A helical protein surface that mixes oily side chains with charged ones asks two things of an antibody. The binder has to cover the nonpolar patches closely enough to exclude water, and it has to offer a partner to any polar group it buries along the way. The lactose-specific EIIA component of the phosphotransferase system (PTS) from Bacilli has such a surface, and it was the target for this ranked series of antibody Fv variants.

The target sequence: MTMTTDEISFALISKAGTAFSMMIEALGDAREKDFEKAEEKKQEAEALMNEAHNLQTSLIVNEVNGDDNQINALLIHAQDTLMNTILMSTIVDEFLNLYKAGE

The starting Fv: VH: QVQLVQSGAEVKKPGSSVKVSCKASGYTSIYTAINWVRQAPGQGLEYLGIIFPAFDFTNYNEKFKGRVTITADKSTSTAYMELSSLRSEDTAVYYCARQDLIYYFDPTAFDVWGQGTMVTVSS VL: DVVMTQSPLSLPVTLGQPASISCRSSQSEPEETAYLFLYWFQQRPGQSPRRLIYQASRRASGVPDRFSGSGSGTDFTLKISRVEAEDVGVYYCMQTAETPDTFGQGTKLEIK

The two are predicted to dock like this:
């Protein structure tokens, strides 16, 4: 079954937003020196981001195949959510390294 | 401090329609979505659908597609659920519940619920 | 539709004793992240539902730490370490991983 652009967008927001929240919590765990729990949450967040990337890929495939992805505010929010979550993932990696090194 | 305030109880005849309102008071963002859930007397919770007003997005439980219509008035921060072709089985308390779809600490749905609206369908 | 099956449906408990409620999903091949969309709600008599647990194990704001959730895949558990009189009500699990959102049948917790 083919998801509509709106359905893909809504699922993207849900998955990427949840991953973002989990990465924030991983930083909290790392601040408390619980690096095992922080890494587990980071890995769980990454799994959810992979699902979001799969949804993003279907939008790209639609455009390449000439299918029209209707640009609307929901799609735009889905893209900014995904990009912010990708950025947060990188920031969290750096903070985890910093906390581990700083003891 | 968000509250969801729903319209008052309704008594309806079979075959008619009902429209329940849900007004958000307090701070709301353009990323706030409203879910609709019902509960028949003495029974469990049943999901109806969601509206995301800022983006003109709705999604319905297929069981009710064709009979349920969910709308919103962004200027009044009010969502509406209309159920048509009412049957006695539609007698229930109807709830609205909030979902915030921005990068929050707690991105989960259903954190704030309305007080419920009793809809009674009787002949 | 995903069916959420709760057990038991009726749970009489002595004050101060633990309680445990099971919720099982009918998903045959759930995504590894499906548990992140698993909720528990409490509905006290005459009241609207109240969110207790989100992401299978996270307590919502204002929920006492005697409530805990666990589980993954298709099997989830809500535990109350020491039941208090205010815990009387019906408890529901809910999944939002697959459309439409679906609730378990509810578990009525009563003090014996």
């Amino acid at each position: 079954m083919t998801m509509t652009t709106d359905e893909i967008s809504f699922a993207l927001i849900s998955k990427a937003g949840t991953a973002f929240s989990m990465m924030i919590e991983a930083l909290g765990d790392a601040r408390e020196k619980d690096f095992e729990k922080a890494e587990e949450k980071k890995q769980e967040a990454e799994a959810l981001m992979n699902e979001a990337h799969n949804l993003q890929t279907s939008l790209i495939v639609n455009e390449v195949n000439g299918d029209d992805n209707q640009i609307n505010a929901l799609l735009i929010h889905a893209q900014d959510t995904l990009m912010n979550t990708i950025l947060m993932s990188t920031i969290v990696d750096e903070f985890l390294n910093l906390y581990k090194a700083g003891e | 401090q968000v509250q969801l305030v729903q319209s008052g109880a309704e008594v309806k005849k079979p075959g008619s329609s009902v429209k329940v309102s849900c007004k958000a008071s307090g701070y709301t963002s353009i990323y706030t979505a409203i879910n609709w859930v019902r509960q028949a007397p003495g029974q469990g919770l049943e999901y109806l659908g969601i509206i995301f007003p800022a983006f003109d997005f709705t999604n319905y439980n297929e069981k009710f597609k064709g009979r349920v219509t969910i709308t919103a008035d962004k200027s009044t921060s009010t969502a509406y659920m209309e159920l048509s072709s009412l049957r006695s089985e539609d007698t229930a308390v109807y709830y609205c519940a909030r979902q915030d779809l921005i990068y929050y600490f707690d991105p989960t749905a259903f954190d704030v619920w309305g007080q419920g609206t009793m809809v009674t369908v009787s002949s | 539709d995903v069916v959420m099956t709760q057990s038991p449906l009726s749970l009489p408990v002595t004050l101060g004793q633990p309680a445990s409620i099971s919720c099982r999903s009918s998903q045959s091949e759930p995504e590894e992240t499906a548990y992140l969309f698993l909720y528990w709600f409490q509905q006290r008599p005459g009241q609207s539902p109240r969110r207790l647990i989100y992401q299978a194990s996270r307590r919502a704001s204002g929920v006492p730490d005697r409530f805990s959730g666990s589980g993954s895949g298709t099997d989830f558990t809500l535990k109350i370490s020491r039941v208090e009189a205010e815990d009387v009500g019906v408890y529901y699990c809910m999944q939002t991983a697959e459309t439409p959102d679906t609730f378990g049948q509810g578990t009525k917790l009563e003090i014996k």

All structures and outcomes here came from computational prediction, so real binding may differ. Residues are numbered sequentially along each chain, not by an antibody scheme. Each mutant was compared with the parent sequence, meaning the best design up to that point.

The first mutant combined light-chain F37Q+R58K, in CDR-L1 and CDR-L2. The starting Fv could not be placed reliably on the target, so neither Phe37 nor Arg58 had assignable contacts. Predicted affinity was lower, and the pair was dropped. The mutant's placement was also uncertain, leaving no structural explanation and no way to separate the two mutations.

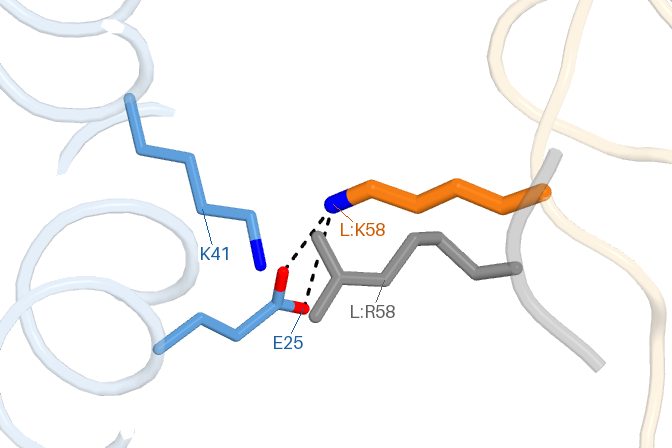
Light-chain R58K near target Glu25 and Lys41, with the old side chain in gray, the new one in orange and target residues in blue. Dashes in these pictures mark polar contacts in a single prediction; only those that persist from model to model count as bonds in the text.

Heavy-chain F52L replaced an aromatic ring in CDR-H2, again one with no assignable partners. The mutation was predicted to be advantageous and entered the parent sequence. The complex now had a defined arrangement, in which Leu52 just grazed target Leu74. A smaller, still hydrophobic side chain may have let the loop settle, since that faint contact alone explained little.

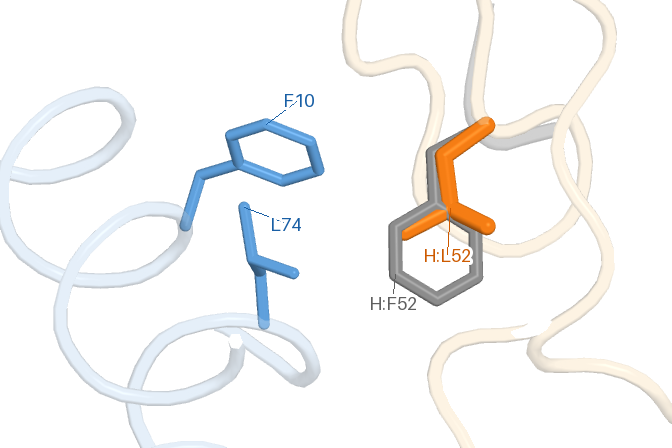
Heavy-chain F52L with target Phe10 and Leu74.

In CDR-L3, light-chain T99L changed a threonine that had no consistent contact with the target. The result was a predicted gain, and it was kept. Leu99 had no consistent partner at this stage either, but light-chain Leu36 came to rest against target Leu48. The benefit may have been indirect, through the seating of the light-chain loops.

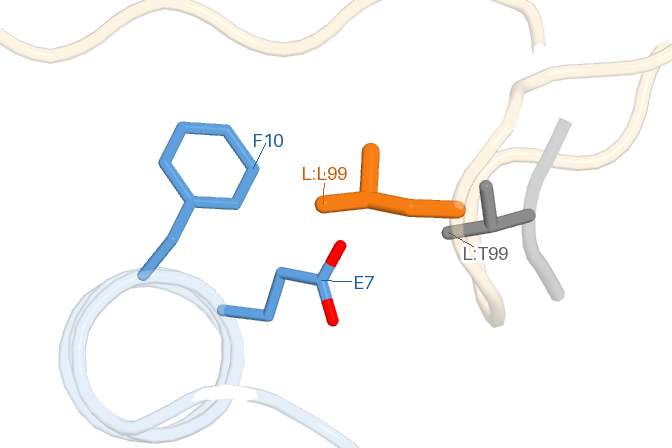
Light-chain T99L with target Glu7 and Phe10.

Heavy-chain F105P+P107L relocated a proline within CDR-H3. Phe105 had lain against target Ile24, and Pro107 against target Thr18 and Ser21. Together the mutations were expected to enhance affinity, and both were carried forward. Pro105 sat over target Gly17, while Leu107 only brushed Ser21 and Glu25. Heavy-chain Tyr104 now met target Ser21, and heavy-chain Asp106 touched Thr18 and hydrogen-bonded to Ser21, although heavy-chain Tyr31 left target His77. Proline restricts the backbone, so moving it probably reshaped the loop, but neither mutation could be credited alone.

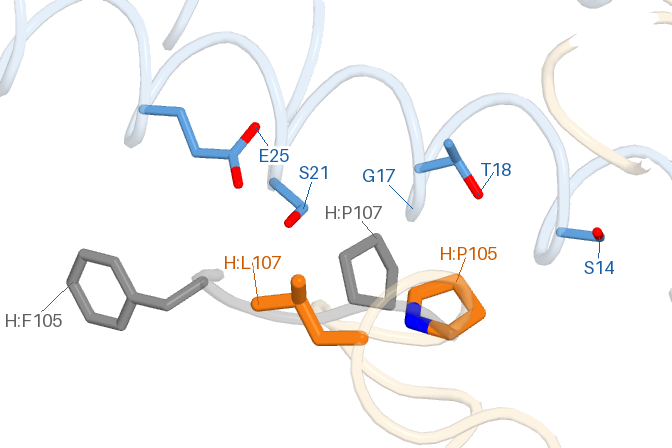
Heavy-chain F105P+P107L, with the old binder laid onto the new pose, beside target Ser14, Gly17, Thr18, Ser21 and Glu25.

Light-chain Y35H altered a CDR-L1 tyrosine that leaned on target Glu44 and hydrogen-bonded to it. The swap was predicted to be tolerated, with no advantage, so the parent sequence stood. His35 gave up the packing but kept the hydrogen bond, which suggested that the bond mattered more than ring size. Nearby, light-chain Pro30 replaced light-chain Glu31 against target Glu51.

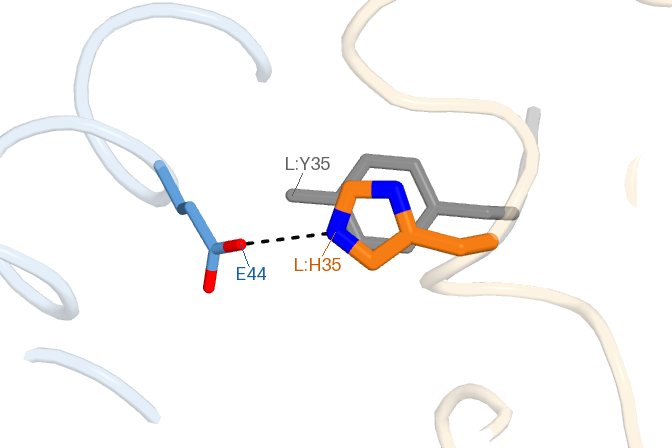
Light-chain Y35H with target Glu44.

Heavy-chain N59Y enlarged a CDR-H2 residue that had only skimmed target Glu7. Predicted affinity was about the same, and Asn59 stayed. The tyrosine made fuller contact with Glu7, and heavy-chain Tyr31 returned to target His77, but heavy-chain Asp106 lost its hydrogen bond to target Ser21. These changes may have cancelled out.

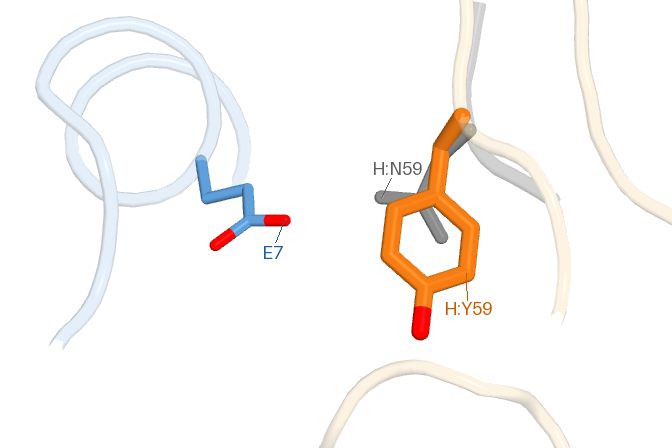
Heavy-chain N59Y with target Glu7.

Heavy-chain F55I replaced a CDR-H2 ring that spanned target Ala73, Leu74 and His77. It was predicted to be damaging and was set aside. Ile55 held on to Leu74 alone, and renewed contact between heavy-chain Tyr31 and target His77 did not make up the difference. Isoleucine is hydrophobic, but it branches next to the backbone and probably had a poor shape for covering this patch.

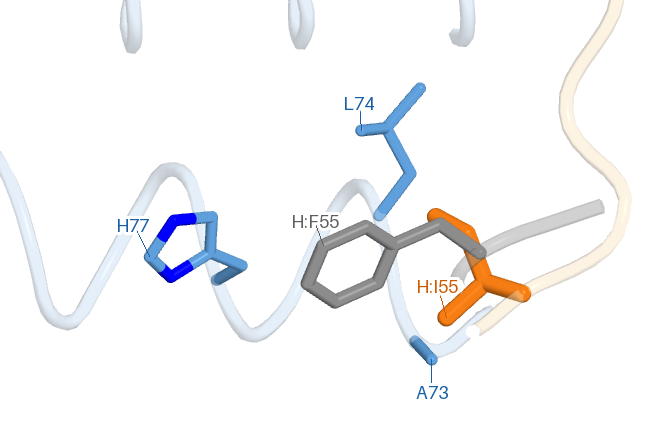
Heavy-chain F55I with target Ala73, Leu74 and His77.

The next mutant carried heavy-chain L101N+Y103W in CDR-H3, where Leu101 rested on target Phe10 and Tyr103 had no regular partner. The predicted loss was large, and neither mutation was kept. Asn101 left Phe10 and scarcely reached target Ile13, while Trp103 lay against target His77. Heavy-chain Leu52 and Tyr104 picked up target Phe10 and Phe20, respectively, and light-chain Glu31 left target Glu51. Losing a hydrophobic contact and accommodating a bulkier ring could each have been costly.

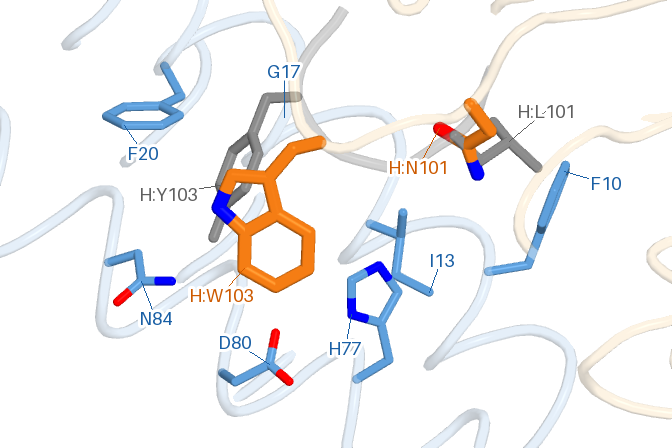
Heavy-chain L101N+Y103W among target residues including Phe10, Ile13, Phe20 and His77.

Heavy-chain F57N put a small amide in place of a CDR-H2 ring that touched target Asp6, Phe10 and Leu74. It was expected to reduce affinity, so Phe57 remained. Asn57 reached the same residues and even hydrogen-bonded to Asp6. However, the Fv shifted: heavy-chain Phe55 lost target Leu74 and His77, and heavy-chain Ile102 also lost His77, while other contacts formed. The ring probably helped position its neighbors in a way that the new hydrogen bond could not.

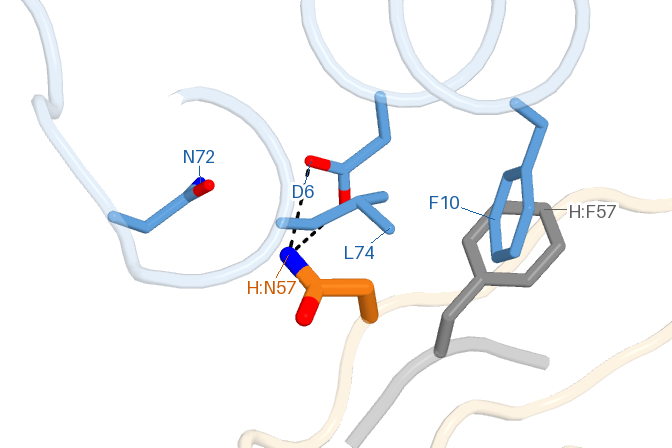
Heavy-chain F57N with target Asp6, Phe10, Asn72 and Leu74.

Heavy-chain F55L returned to the phenylalanine covering target Ala73, Leu74 and His77. Predicted affinity hardly moved, and the parent sequence was retained. Leu55 covered the same patch. Leucine branches farther from the backbone than isoleucine, so the comparison suggested that shape and reach counted for more here than aromaticity.

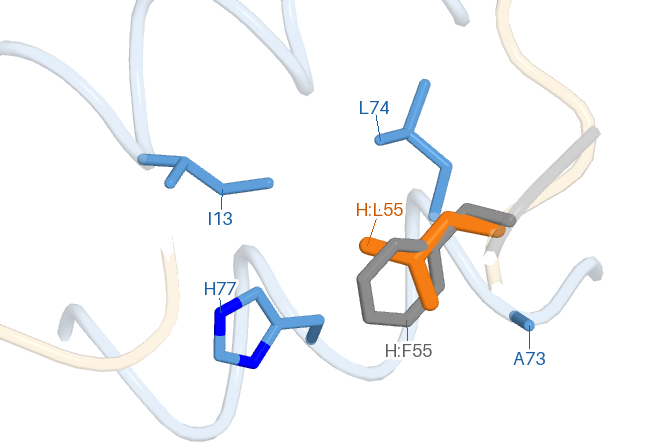
Heavy-chain F55L with target Ile13, Ala73, Leu74 and His77.

Heavy-chain L101N then appeared alone, removing the leucine that sat on target Phe10. This gave a predicted loss and was not carried forward. Asn101 made no lasting contact, although heavy-chain Leu52 moved onto Phe10 and heavy-chain Leu107 onto target Ser21. An amide was evidently a poor substitute for hydrocarbon beside that ring. The loss was smaller than for L101N+Y103W, implying that the tryptophan had added harm in that pairing.

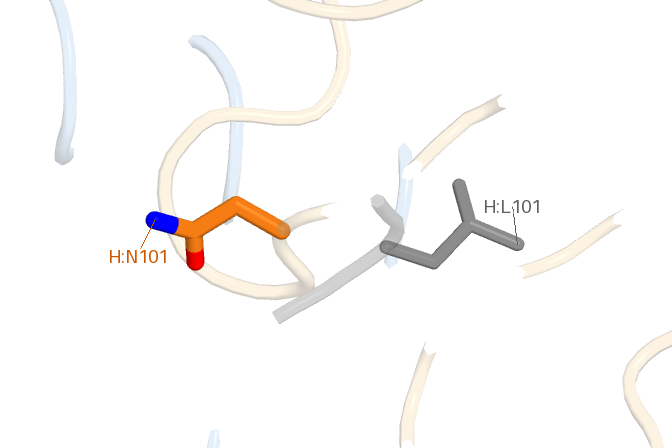
Heavy-chain L101N, with the old binder laid onto the new pose and no target residue near enough to draw.

Heavy-chain Y104G removed a CDR-H3 side chain that lay against target Ser21. Predicted affinity fell, and the tyrosine stayed. Gly104 formed a backbone-to-backbone hydrogen bond with target Gly17, and the surrounding contacts rearranged. Heavy-chain Asp106 switched its hydrogen bond from target Ser21 to Thr18, heavy-chain Tyr103 reached target Asn84, and heavy-chain Tyr31 replaced Ile102 against target His77. Lost packing and a more flexible loop may have outweighed the new interactions.

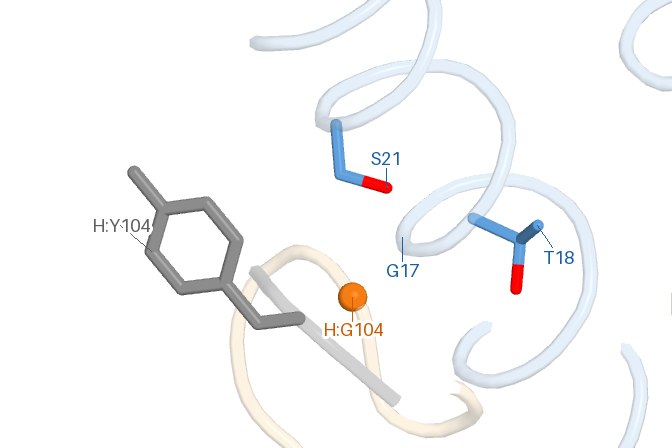
Heavy-chain Y104G with target Gly17, Thr18 and Ser21.

Light-chain D101Y exchanged a CDR-L3 aspartate, which had no persistent target contact, for a neutral aromatic residue. Predicted affinity was higher, and this mutant became the parent sequence. Tyr101 only grazed target Phe10, but heavy-chain Tyr31 and Tyr104 settled against target His77 and Ile24, respectively. Heavy-chain Asp106 lost its bond to target Ser21 and also moved clear of the similarly charged Glu25. Better seating, or less negative charge facing an acidic target, could have accounted for the gain.

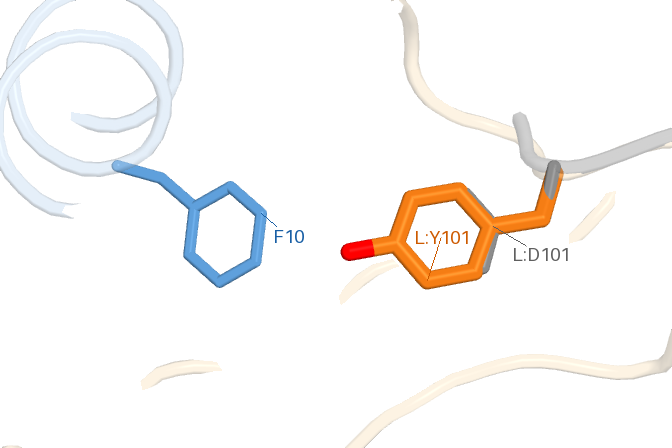
Light-chain D101Y with target Phe10.

Heavy-chain F55H introduced a more polar ring where phenylalanine touched target Ala73, Leu74 and His77. It was predicted to be tolerated but no better, so Phe55 was retained. Like leucine, histidine preserved the whole set of contacts, which suggested that some polarity was acceptable as long as the patch stayed covered.

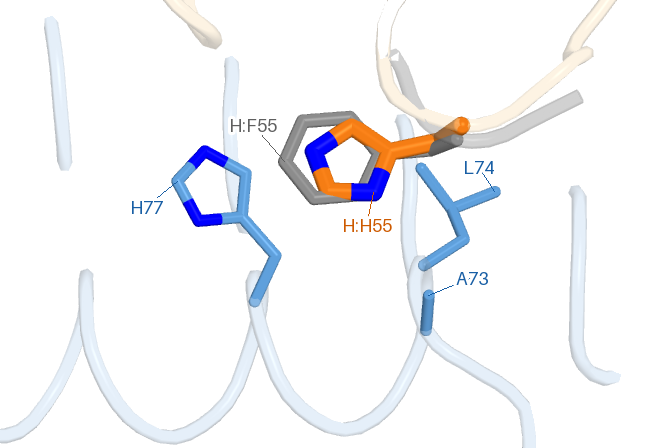
Heavy-chain F55H with target Ala73, Leu74 and His77.

Light-chain T33K+Y35N changed two CDR-L1 residues. Thr33 had nestled against target Ala47, Leu48 and Glu51 and hydrogen-bonded to Glu51, while Tyr35 had bonded to target Glu44. The combination was predicted to be damaging and was discarded. Both hydrogen bonds disappeared, leaving Lys33 in marginal contact with Glu51 and Asn35 with Glu44. A positive charge near glutamates apparently did not compensate for the lost fit, though each mutation's share was unresolved.

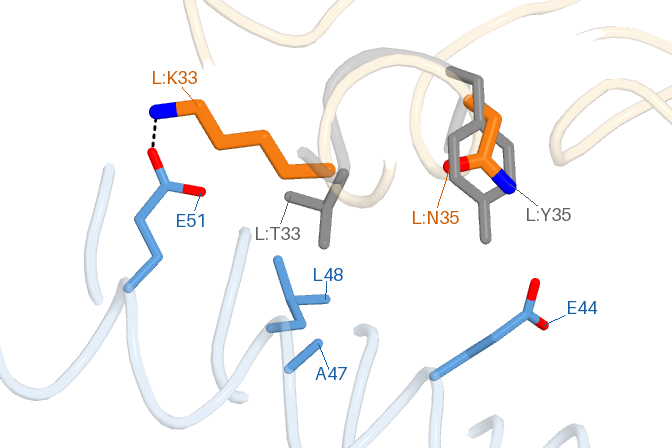
Light-chain T33K+Y35N with target Glu44, Ala47, Leu48 and Glu51.

Heavy-chain D106G + light-chain Y35H involved both chains. Asp106 had lightly touched target Thr18, and Tyr35 had hydrogen-bonded to target Glu44. The pair was expected to enhance affinity, and both were adopted. Gly106 had no stable contact, and His35 kept the bond to Glu44. Heavy-chain Leu52 now packed against target Phe10, and light-chain Leu36 and Arg58 against target Glu44 and Lys41, respectively. Y35H alone had been neutral, which pointed toward D106G, perhaps through removing a charge or freeing the backbone. That comparison involved an earlier parent sequence, so the attribution remained tentative.

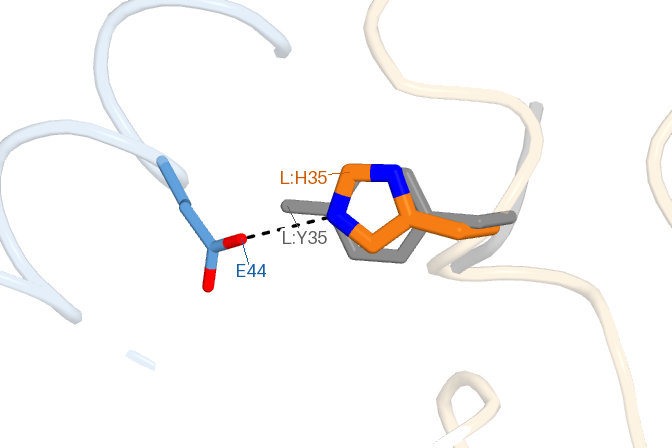
Light-chain Y35H with target Glu44.

Heavy-chain F55N substituted an amide for the ring lying across target Ala73, Leu74 and His77. Predicted affinity was lower, and the parent sequence stood. Asn55 hydrogen-bonded to the backbone of Ala73 but packed only against Leu74. Heavy-chain Tyr31, Leu52 and Tyr103 also lost their packing against target Ile13, Phe10 and Ser21, respectively. As with isoleucine, incomplete coverage of the patch was the likely cost.

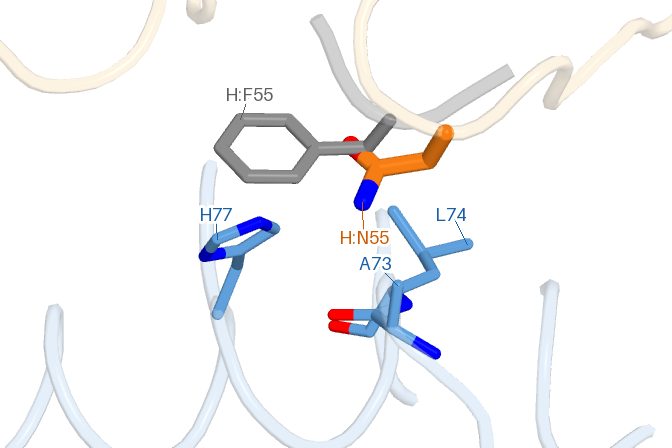
Heavy-chain F55N with target Ala73, Leu74 and His77.

The best design overall carried heavy-chain F52L+F105P+D106G+P107L and light-chain Y35H+T99L+D101Y. It ranked far above the start in the predictions, and its interface was modelled with confidence.

Its sequence: VH: QVQLVQSGAEVKKPGSSVKVSCKASGYTSIYTAINWVRQAPGQGLEYLGIILPAFDFTNYNEKFKGRVTITADKSTSTAYMELSSLRSEDTAVYYCARQDLIYYPGLTAFDVWGQGTMVTVSS VL: DVVMTQSPLSLPVTLGQPASISCRSSQSEPEETAHLFLYWFQQRPGQSPRRLIYQASRRASGVPDRFSGSGSGTDFTLKISRVEAEDVGVYYCMQTAELPYTFGQGTKLEIK

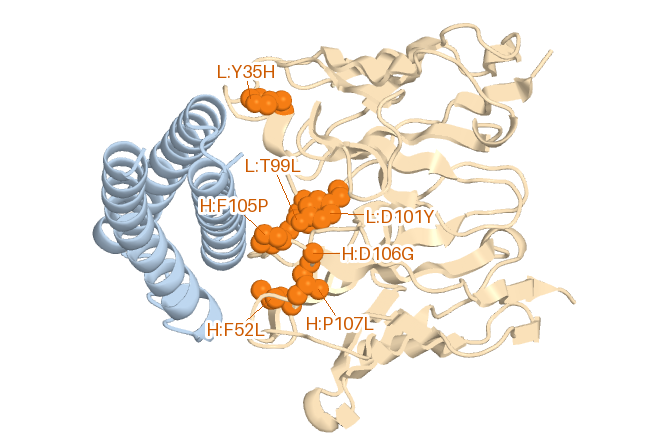
The whole final complex, with the target in pale blue, the binder in pale orange and side chains that differ from the start as orange spheres.

The predictions favored a hydrophobic cluster around target Phe10, built from heavy-chain Ile50, Leu52, Phe57 and Leu101 and light-chain Leu99. Beside it, heavy-chain position 55 needed to cover target Ala73, Leu74 and His77 together, as phenylalanine, leucine and histidine did. Heavy-chain Tyr31, which was never varied, added hydrogen bonds to target His77 and Thr81. CDR-H3 lay across target Gly17, Phe20, Ser21 and Ile24, and did best with Tyr104 followed by proline, glycine and leucine.

On the acidic side of the site, the predictions favored well-placed hydrogen bonds: light-chain Thr33 to target Glu51, and tyrosine or histidine at light-chain position 35 to target Glu44. Light-chain Leu36 and Phe37 covered target Leu48 nearby, and the best design did without the loosely engaged aspartates at heavy-chain 106 and light-chain 101. The choices to avoid were asparagine at heavy-chain 55, 57 or 101, isoleucine at heavy-chain 55, glycine at heavy-chain 104, and the light-chain pairs F37Q+R58K and T33K+Y35N. On this surface, trading a well-fitted ring for a small residue and a new hydrogen bond repeatedly lowered predicted affinity.